The target, an NlpC/P60 family protein from Bacteroidales, poses a problem of mixed chemistry. Its site spreads nonpolar side chains across strands and a helical segment, with acidic, basic and amide groups around them. A binder has to cover the greasy surface while leaving those polar groups either a partner or access to water.

Target sequence: MGGMTMSGVDCSGFVYNVYKDVYGISLPRNSQDIEKVVDPINDRKKLEEGDLVFFNGRSGKVNHVGIYIKDDTFVHTSTSRGVMISNLNEKYWANVYRRGGRHPELKDKKDKNKKA

The starting binder is a 121-residue nanobody (VHH): QVQLVESGGGLVQAGGSLRLSCAASGYTDDYIVFGWFRQAPGKEREGVAAMTSSGRLRLYADSVKGRFTISRDKGKNTVYLQMDSLKPEDTATYYCAAHRSTRGGGTYKQWGQGTQVTVSS

Co-folded model of the target and the binder:
Amino acid sequence: MGGMTMSGVDCSGFVYNVYKDVYGISLPRNSQDIEKVVDPINDRKKLEEGDLVFFNGRSGKVNHVGIYIKDDTFVHTSTSRGVMISNLNEKYWANVYRRGGRHPELKDKKDKNKKA
Amino acid sequence: QVQLVESGGGLVQAGGSLRLSCAASGYTDDYIVFGWFRQAPGKEREGVAAMTSSGRLRLYADSVKGRFTISRDKGKNTVYLQMDSLKPEDTATYYCAAHRSTRGGGTYKQWGQGTQVTVSS
């Protein structure tokens, strides 16, 4: 029973569309560039709904990105498996976990939704 | 103990619509994500749609985006999958799943038993 490997382009396209449709935030189209425009979150305890979670590939570069929900659970997608719901504590994801990230505009969008 | 029960499956012609329901017996305020998954014979189970407990994030596989809509009744323990413009390729057993917190800080996934959707050409 092996780990799952996903294309960075497909997962980042999913995240790009979600951020645009849900938060009105325009992200770069690939996971490496997405990481460059977010504030890093190195402490997993500080992750909140909507934050991004990044995962390493074999080269040590970002290869995959998902959207954090809560309780170490994140959602992501692949072309072969569709929507996936995974946990950061699963062996595969824990081994490749890189860091979290928060888009600077995300806090303002969440604060507005909270007040509404 | 919470149980998930799917309903609403059936036989429908291509281009038609179905609405699947996933009823949860018991308390459901502690779920993290509800998901709809499907499995055709000889294939691996694939995720179709997901919705967070907040309702703010509703996510779809590319194969169903624009045709399927995940939703929930306000005040009910029921999650729906509205399936429009159905294609023969959508034929599968559809499962709902809930991802929940444990008291120990972990999570677990709970599955329904499935409902059959068959789309004829």
């Amino acid at each position: 029973m092996g780990g799952m490997t996903m294309s960075g382009v497909d997962c980042s396209g999913f995240v790009y569309n979600v951020y645009k449709d849900v938060y009105g935030i325009s992200l770069p189209r690939n996971s490496q560039d997405i990481e460059k425009v977010v504030d890093p979150i190195n402490d997993r305890k500080k992750l909140e709904e909507g934050d991004l979670v990044f995962f390493n590939g074999r080269s040590g570069k970002v290869n995959h990105v998902g959207i954090y929900i809560k309780d170490d659970t994140f959602v992501h997608t692949s072309t072969s498996r569709g929507v996936m719901i995974s946990n950061l504590n699963e062996k595969y994801w824990a081994n490749v976990y890189r860091r979290g990230g928060r888009h600077p505009e995300l806090k303002d969008k969440k604060d507005k939704n909270k007040k509404a | 103990q919470v149980q998930l029960v799917e309903s609403g499956g059936g036989l429908v012609q291509a281009g038609g619509s179905l609405r699947l329901s996933c009823a949860a017996s018991g308390y459901t305020d502690d779920y993290i994500v509800f998901g709809w998954f499907r499995q055709a014979p000889g294939k691996e189970r694939e995720g179709v749609a997901a919705m967070t407990s907040s309702g703010r994030l509703r996510l779809y596989a590319d194969s169903v985006k624009g045709r399927f809509t995940i939703s929930r009744d306000k005040g009910k323990n029921t999650v729906y999958l509205q399936m429009d413009s159905l294609k023969p390729e959508d034929t599968a057993t559809y499962y709902c799943a809930a991802h929940r917190s444990t008291r120990g800080g972990g999570t677990y996934k709970q599955w329904g038993q499935g409902t059959q959707v068959t789309v004829s050409s």

All structures and outcomes here come from computation, not measurement. Numbering is sequential along each chain, with no antibody scheme applied. Changes are always in the binder, and each mutant is built on and compared with the working design, the best one so far.

## Mutant 1

Does the mutant with A50Q and L57V in CDR2 and S101Q in CDR3 gain or lose affinity?

Prediction: It loses a great deal of affinity.

In the starting design, A50 grazes target V83 and I85, L57 rests on target V22, Y23 and E49, and S101 hydrogen-bonds to target D71. The mutant has no reliable modelled pose, so the loss cannot be traced to any one contact. The starting design stays.

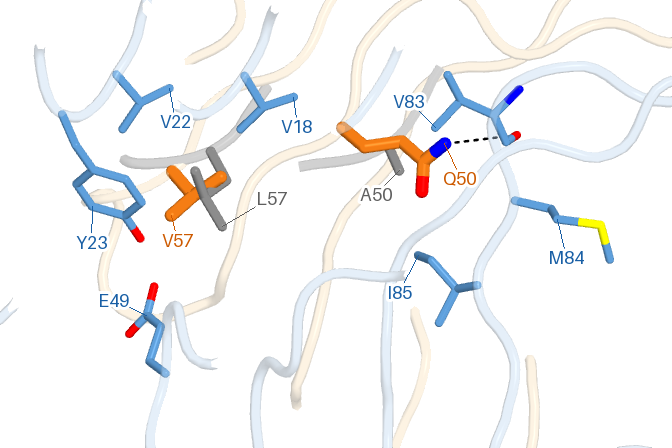
L57V and A50Q near target V22, Y23, V83 and I85, with old side chains gray, new ones orange and target residues blue. These views use one predicted model apiece and draw its polar contacts as dashes; the discussion ignores those that don't recur across predictions.

## Mutant 2

Is the combination of I32K in CDR1 with L57R and L59F in CDR2 affinity-enhancing, affinity-reducing or neutral?

Prediction: Strongly affinity-reducing.

I32 lies against target I69, K70, D71 and T73; lysine instead puts a positive charge beside target K70. R57 forms a salt bridge with target E49 but leaves target V22, while F59 adds target I69 to leucine's contacts with target F14, V18 and V75. Repulsion and lost nonpolar packing may outweigh the gains. None is kept.

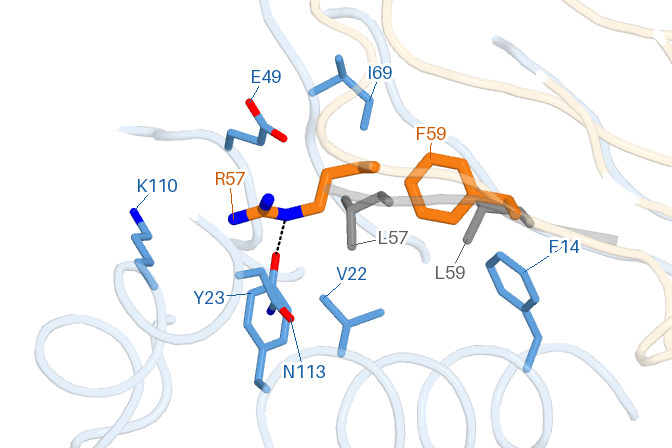
L57R and L59F with target F14, V22, Y23, E49 and I69.

## Mutant 3

Are H99W and T107Y, both in CDR3, tolerated without loss of affinity?

Prediction: Yes, with affinity about unchanged.

Tryptophan sits on target I85, as histidine does. Y107 trades threonine's hydrogen bond to target N87 for one to target E90, while still leaning on target N87. There seems to be room for both rings but little benefit, and the working design stands.

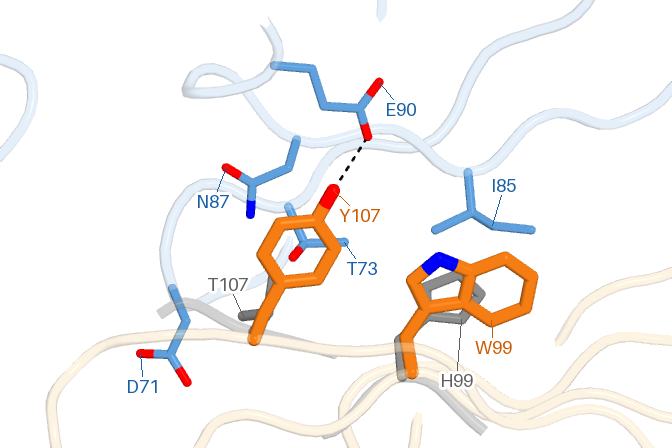
T107Y and H99W with target I85, N87 and E90.

## Mutant 4

Statement: A50L and L57Y in CDR2 would impair recognition of the target. True?

Prediction: Not true; recognition stays about steady.

L50 reaches target M4. Y57 retains leucine's partners, adds target V18, I67 and I69, and hydrogen-bonds to target Y23. Elsewhere, binder R56 gains packing and binder E46 loses it. The broader contact brings no net gain, and neither change is adopted.

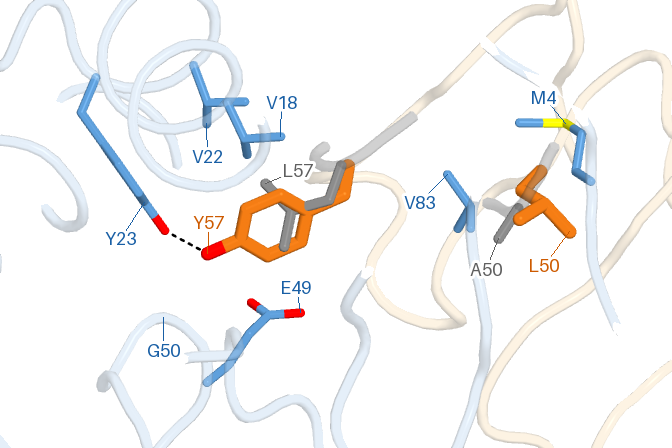
L57Y and A50L with target M4, V18, V22, Y23 and E49.

## Mutant 5

Claim: A50S in CDR2 with T107K in CDR3 makes a better binder than the working design. Agree or disagree?

Prediction: Disagree; it binds worse.

K107 gives up the hydrogen bond to target N87 for a salt bridge with target E90 and a hydrogen bond to the backbone of target I85. S50 only brushes target V83, and binder I32 slips off target I69. A surface salt bridge competes with water, so it may not repay the lost packing. Both changes are dropped.

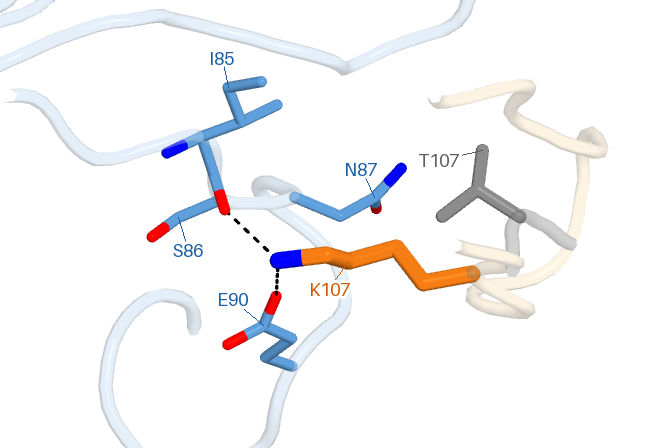
T107K with target I85, N87 and E90, the old binder laid onto the new pose.

## Mutant 6

Should I32F in CDR1, together with A50W and L57K in CDR2, be avoided?

Prediction: Yes, binding drops sharply.

Two large rings replace smaller side chains, and a charge replaces the leucine on target V22 and Y23. Crowding or poorer nonpolar contact could be responsible, but with no dependable pose both are conjecture. The working design stays.

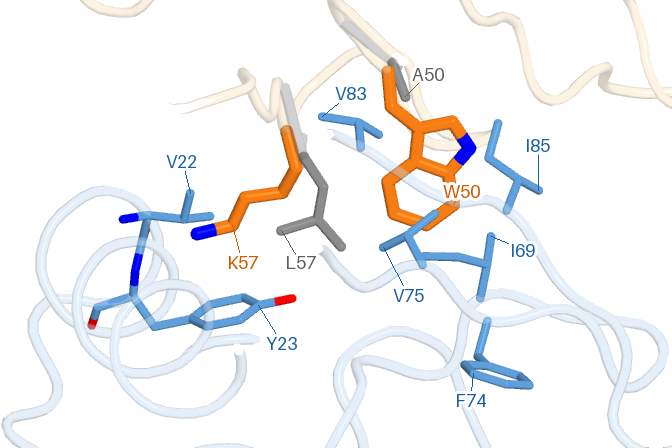
L57K and A50W near target V22, Y23, V83 and I85, the mutant laid onto the earlier design's pose.

## Mutant 7

Do T52S and S54D in CDR2 bring a gain or a loss of affinity?

Prediction: A gain.

The contacts do not explain this well. Removing threonine's methyl group loosens position 52's hold on target I69, and D54 replaces a hydrogen bond to target E49 with a nearby like charge. Binder L57 picks up target I69 and leaves target V22, so the loop may simply settle differently. Both changes enter the working design.

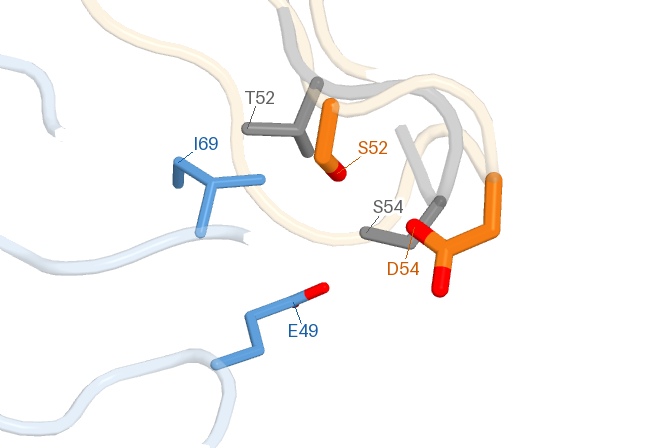
T52S and S54D with target E49 and I69.

## Mutant 8

How would you categorise R56V in CDR2 with H99Y in CDR3: enhancing, reducing or neutral for affinity?

Prediction: Affinity-enhancing.

R56 lies against target K114, positive beside positive. Valine removes that pairing and only skims target V22 and E49. Y99 keeps histidine's contact with target I85, using a larger ring. Nearby, binder S52 settles on target I69, L57 regains target V22, and L59 trades target V18 for V83. Charge relief and better packing are both plausible causes, and both changes are carried forward.

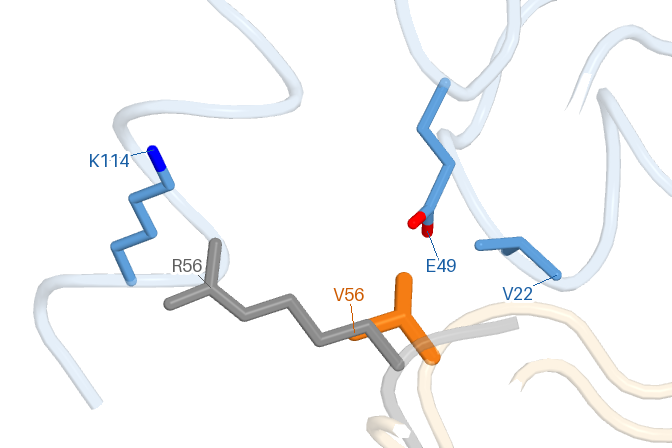
R56V with target V22, E49 and K114.

## Mutant 9

Can CDR2 take L57G and L59S without losing affinity?

Prediction: No, much affinity is lost.

L57 covers target V22, Y23 and E49, and L59 covers target F14, V75 and V83. Glycine and serine offer almost no nonpolar surface in their place, a likely reason for the loss, though no trustworthy pose emerges to confirm it. Both leucines stay.

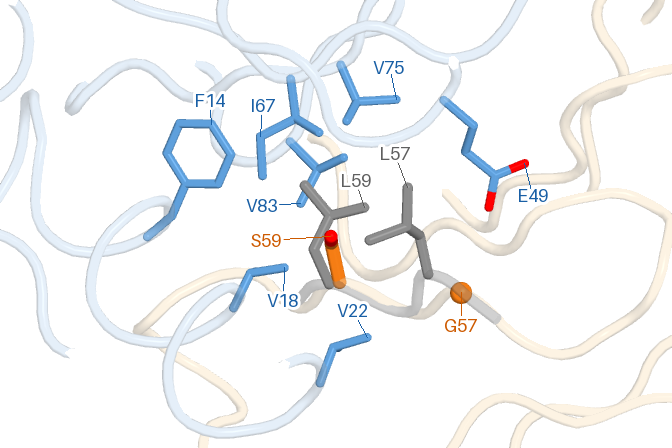
L59S and L57G near target F14, V22, V75 and V83, the mutant laid onto the earlier design's pose.

## Mutant 10

Statement: D54G in CDR2 with Y99L in CDR3 would impair recognition. True?

Prediction: True, and severely.

Glycine removes the like charge near target E49, and leucine still meets target I85. However, the whole binder shifts. Its framework residue G47 loses backbone-to-backbone hydrogen bonds with target R81 and V83, which hold the two chains in register. New bonds from the CDR1 backbone to target K70 apparently do not compensate. The changes are discarded.

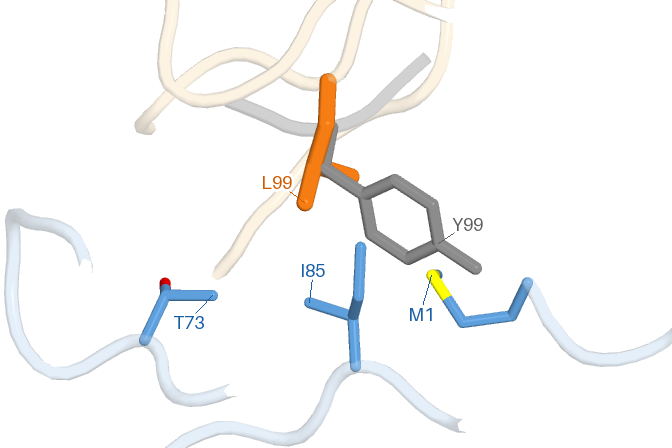
Y99L with target M1, T73 and I85.

## Mutant 11

Claim: I32H in CDR1 and T107H in CDR3 improve on the working design. Agree?

Prediction: Disagree; the mutant binds far worse.

H32 gains a hydrogen bond to target D71 but leaves target T73. T107, which by now hydrogen-bonds to target T73 and N87, becomes a histidine bonded to target E90, and the backbone of binder G105 lets go of target N87. Mutant 3 tolerates a similar switch to target E90, so that alone is an unlikely explanation. Neither change is kept.

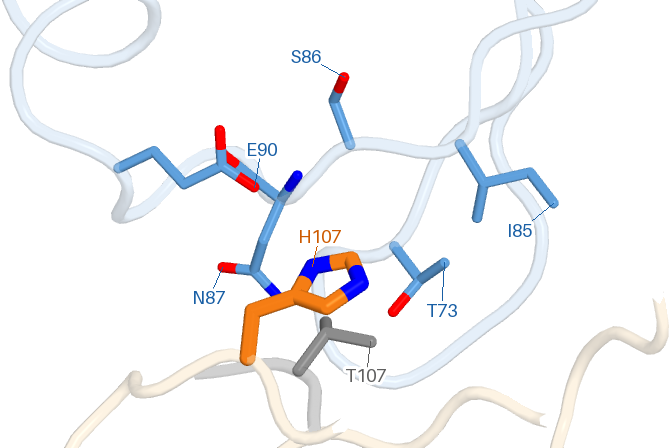
T107H with target T73, I85, N87 and E90.

## Mutant 12

Should the pair D54S in CDR2 and Y99H in CDR3 be avoided?

Prediction: Yes, binding falls steeply.

Both restore starting residues. S54 regains its hydrogen bond to target E49, and H99 stays on target I85. Yet the pose shifts, again breaking the backbone bonds of binder G47. The starting design has those bonds with the same two residues, so their effect seems to depend on the surrounding sequence. D54 and Y99 remain.

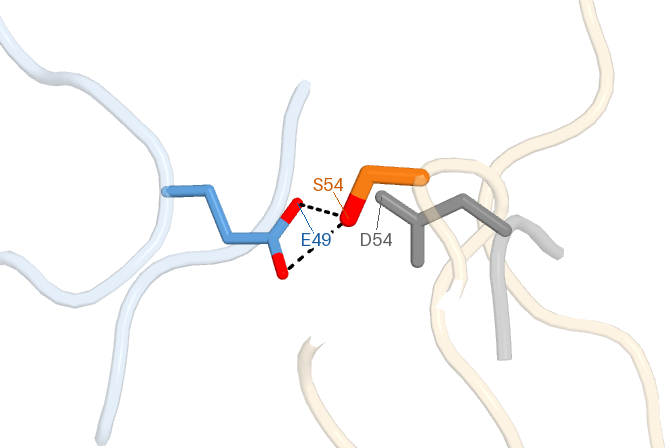
D54S with target E49.

## Mutant 13

With L59Y in CDR2 and G106A in CDR3, is affinity gained or lost?

Prediction: It is lost, by a wide margin.

Y59 keeps leucine's partners and adds target V18 and I69, but binder S52 loses target I69 and binder K65 loses target N17. A106, like glycine, hardly meets target N87. The ring may displace its neighbours, which would fit L59F in mutant 2, or the loop may need glycine's flexibility. The working design holds.

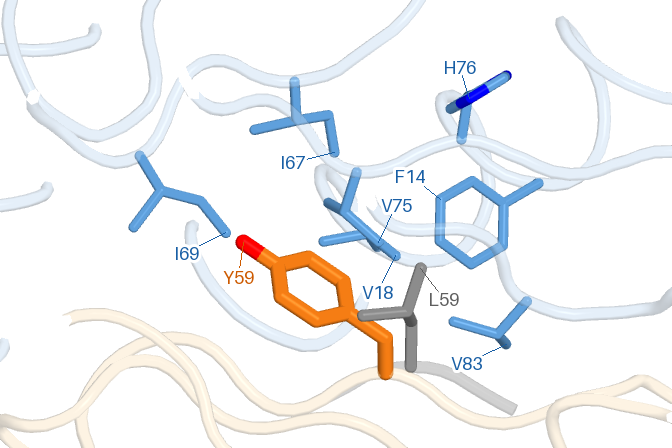
L59Y with target F14, V18, I69, V75 and V83.

## Mutant 14

Categorise I32W, L57T and G106Y, one in each CDR: do they enhance affinity, reduce it or leave it alone?

Prediction: They reduce it greatly.

Tryptophan replaces the isoleucine on target K70 and T73, a shorter, more polar residue replaces the leucine on target V22 and Y23, and a ring replaces a loop glycine. The modelled pose is too uncertain to apportion blame. All are set aside.

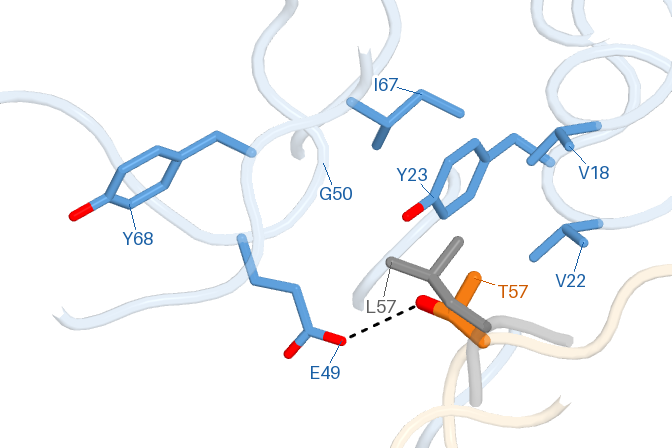
L57T with target V22, Y23 and E49.

## Mutant 15

Is affinity preserved with I32V in CDR1, D54S in CDR2 and G106D in CDR3?

Prediction: No, affinity is lost.

V32 keeps target K70 and T73 and adds target I69, and S54 hydrogen-bonds to target E49. D106, however, brings a negative charge near target E90, and binder A50, L59 and K65 each lose a contact. Repulsion may contribute, although losing D54 could also matter. The working design is unchanged.

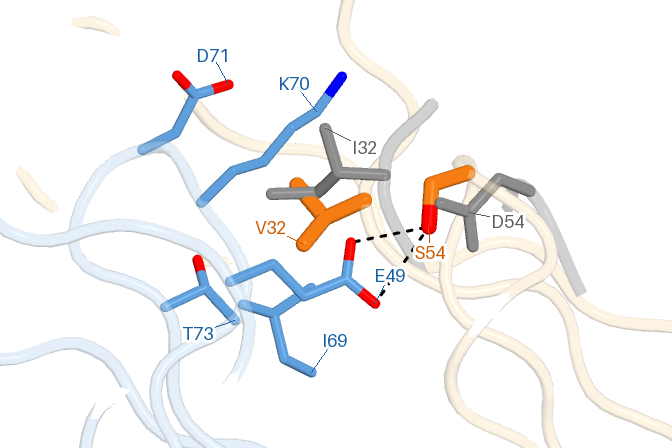
I32V and D54S with target E49, I69, K70 and T73.

## Mutant 16

Statement: A50W in CDR2 and Y99L in CDR3 would harm recognition. True?

Prediction: True; recognition suffers badly.

Where alanine rests on target I85, tryptophan spreads over target V83 to I85 and the target's N-terminus. L99 only grazes target I85. The binder shifts and G47 loses its backbone bonds. Mutants 10 and 12 shift too and also lack Y99, suggesting that its ring helps seat this version of the binder. Neither change is retained.

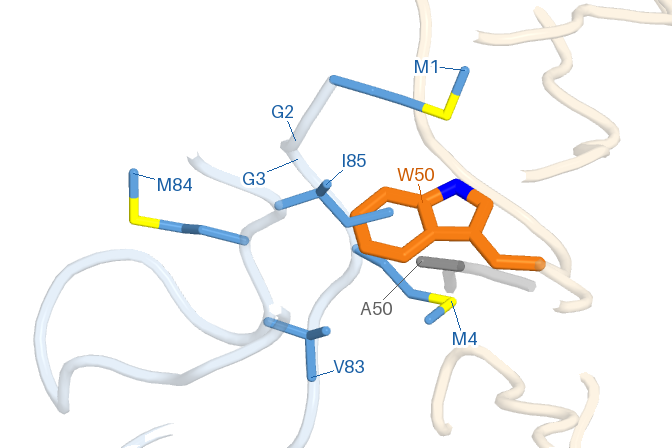
A50W with target M1, M4, V83, M84 and I85.

## Mutant 17

Claim: L59I in CDR2, with Y108E and K109A in CDR3, gives a better binder. Agree or disagree?

Prediction: Agree, it binds better.

Isoleucine meets the same target F14, V75 and V83 as leucine. Positions 108 and 109 have no lasting target contact before or after, and binder A50 loses target I85. The contacts leave the gain unexplained; a subtly better fit or an indirect effect on CDR3 is possible. All three changes join the working design.

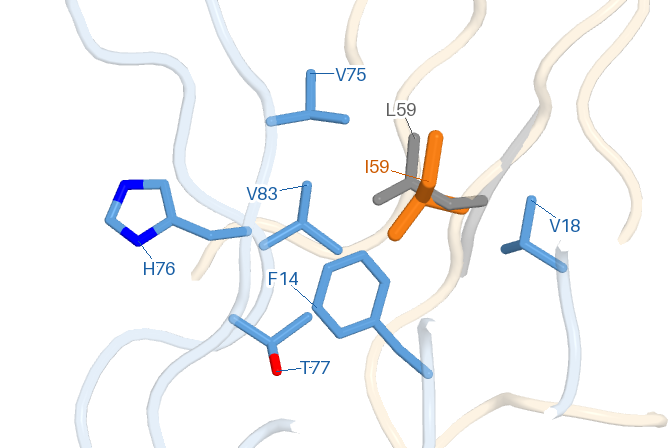
L59I with target F14, V75 and V83.

## Mutant 18

Should Y99F and T107N in CDR3 be avoided?

Prediction: Not necessarily; they are about neutral for binding.

F99 stays on target I85, suggesting that tyrosine's hydroxyl is dispensable. N107 keeps the hydrogen bond to target T73 but not to target N87. The binder's backbone bond to target N87 passes from G105 to G106, while the one to target N89 is lost. With no net benefit, Y99 and T107 stay.

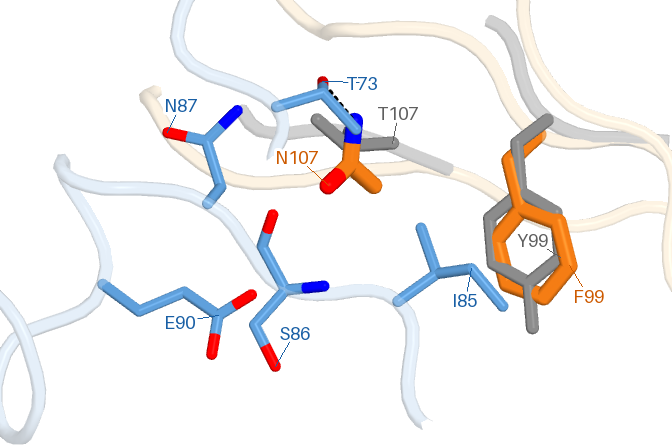
T107N and Y99F with target T73, I85 and N87.

## Mutant 19

Does a CDR3 carrying Y99W, S101D and T107I gain or lose affinity?

Prediction: It loses affinity.

W99 still rests on target I85. D101 turns a hydrogen bond with target D71 into a meeting of like charges. I107 touches target T73 and N87 but cannot hydrogen-bond through its side chain, and binder G105 loses its bond to target N87. The lost polar pairings are a likely cause, and the changes are not kept.

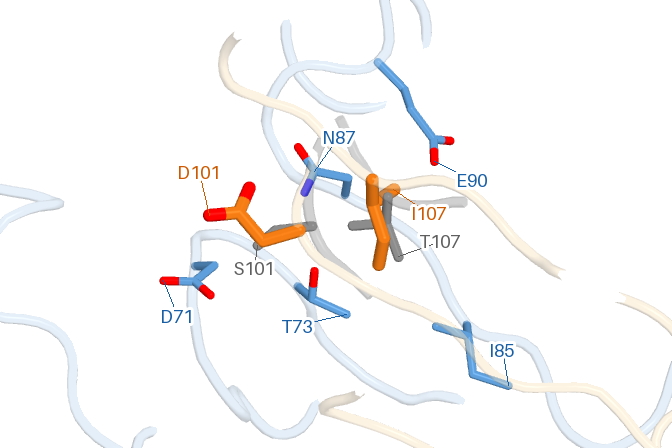
T107I and S101D with target D71, T73 and N87.

## What this target wants

The best design is mutant 17, carrying T52S, S54D, R56V, L59I, H99Y, Y108E and K109A. It is predicted to bind far better than the starting design, with a confidently modelled interface.

Final sequence: QVQLVESGGGLVQAGGSLRLSCAASGYTDDYIVFGWFRQAPGKEREGVAAMSSDGVLRIYADSVKGRFTISRDKGKNTVYLQMDSLKPEDTATYYCAAYRSTRGGGTEAQWGQGTQVTVSS

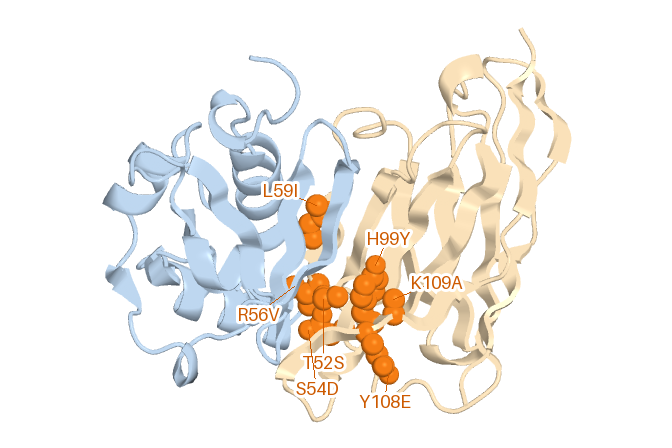
The final complex, with the target pale blue, the binder pale orange and side chains that differ from the start as orange spheres.

The predictions favor branched aliphatic side chains on the nonpolar surface: binder I59 on target F14, V75 and V83, L57 on target V22, Y23 and I67, and V33 on target I69 and I85. Tyrosine also appears tolerable at 57. They favor keeping I32 against target K70 and T73, and an aromatic ring, tyrosine or phenylalanine, at 99 over target I85.

Around the edge, they favor small, uncharged hydrogen-bonding groups: binder S101 for target D71, T107 for target T73 and N87, and the G105 backbone for target N87 and N89. The framework contributes the G47 backbone bonds to target R81 and V83, along with salt bridges from binder E44 to target R81 and binder K65 to target D21. In CDR2, S52, D54 and V56 are favored, even though D54 sits near the acidic target E49.

The predictions disfavor short or positively charged residues at 57, rings or serine at 59, tryptophan at 50, replacing I32 or G106, an acid at 101, and anything that breaks the G47 backbone pairing. Every mutant combines changes, so these preferences are inferences from groups, and extra contacts alone do not guarantee stronger predicted binding.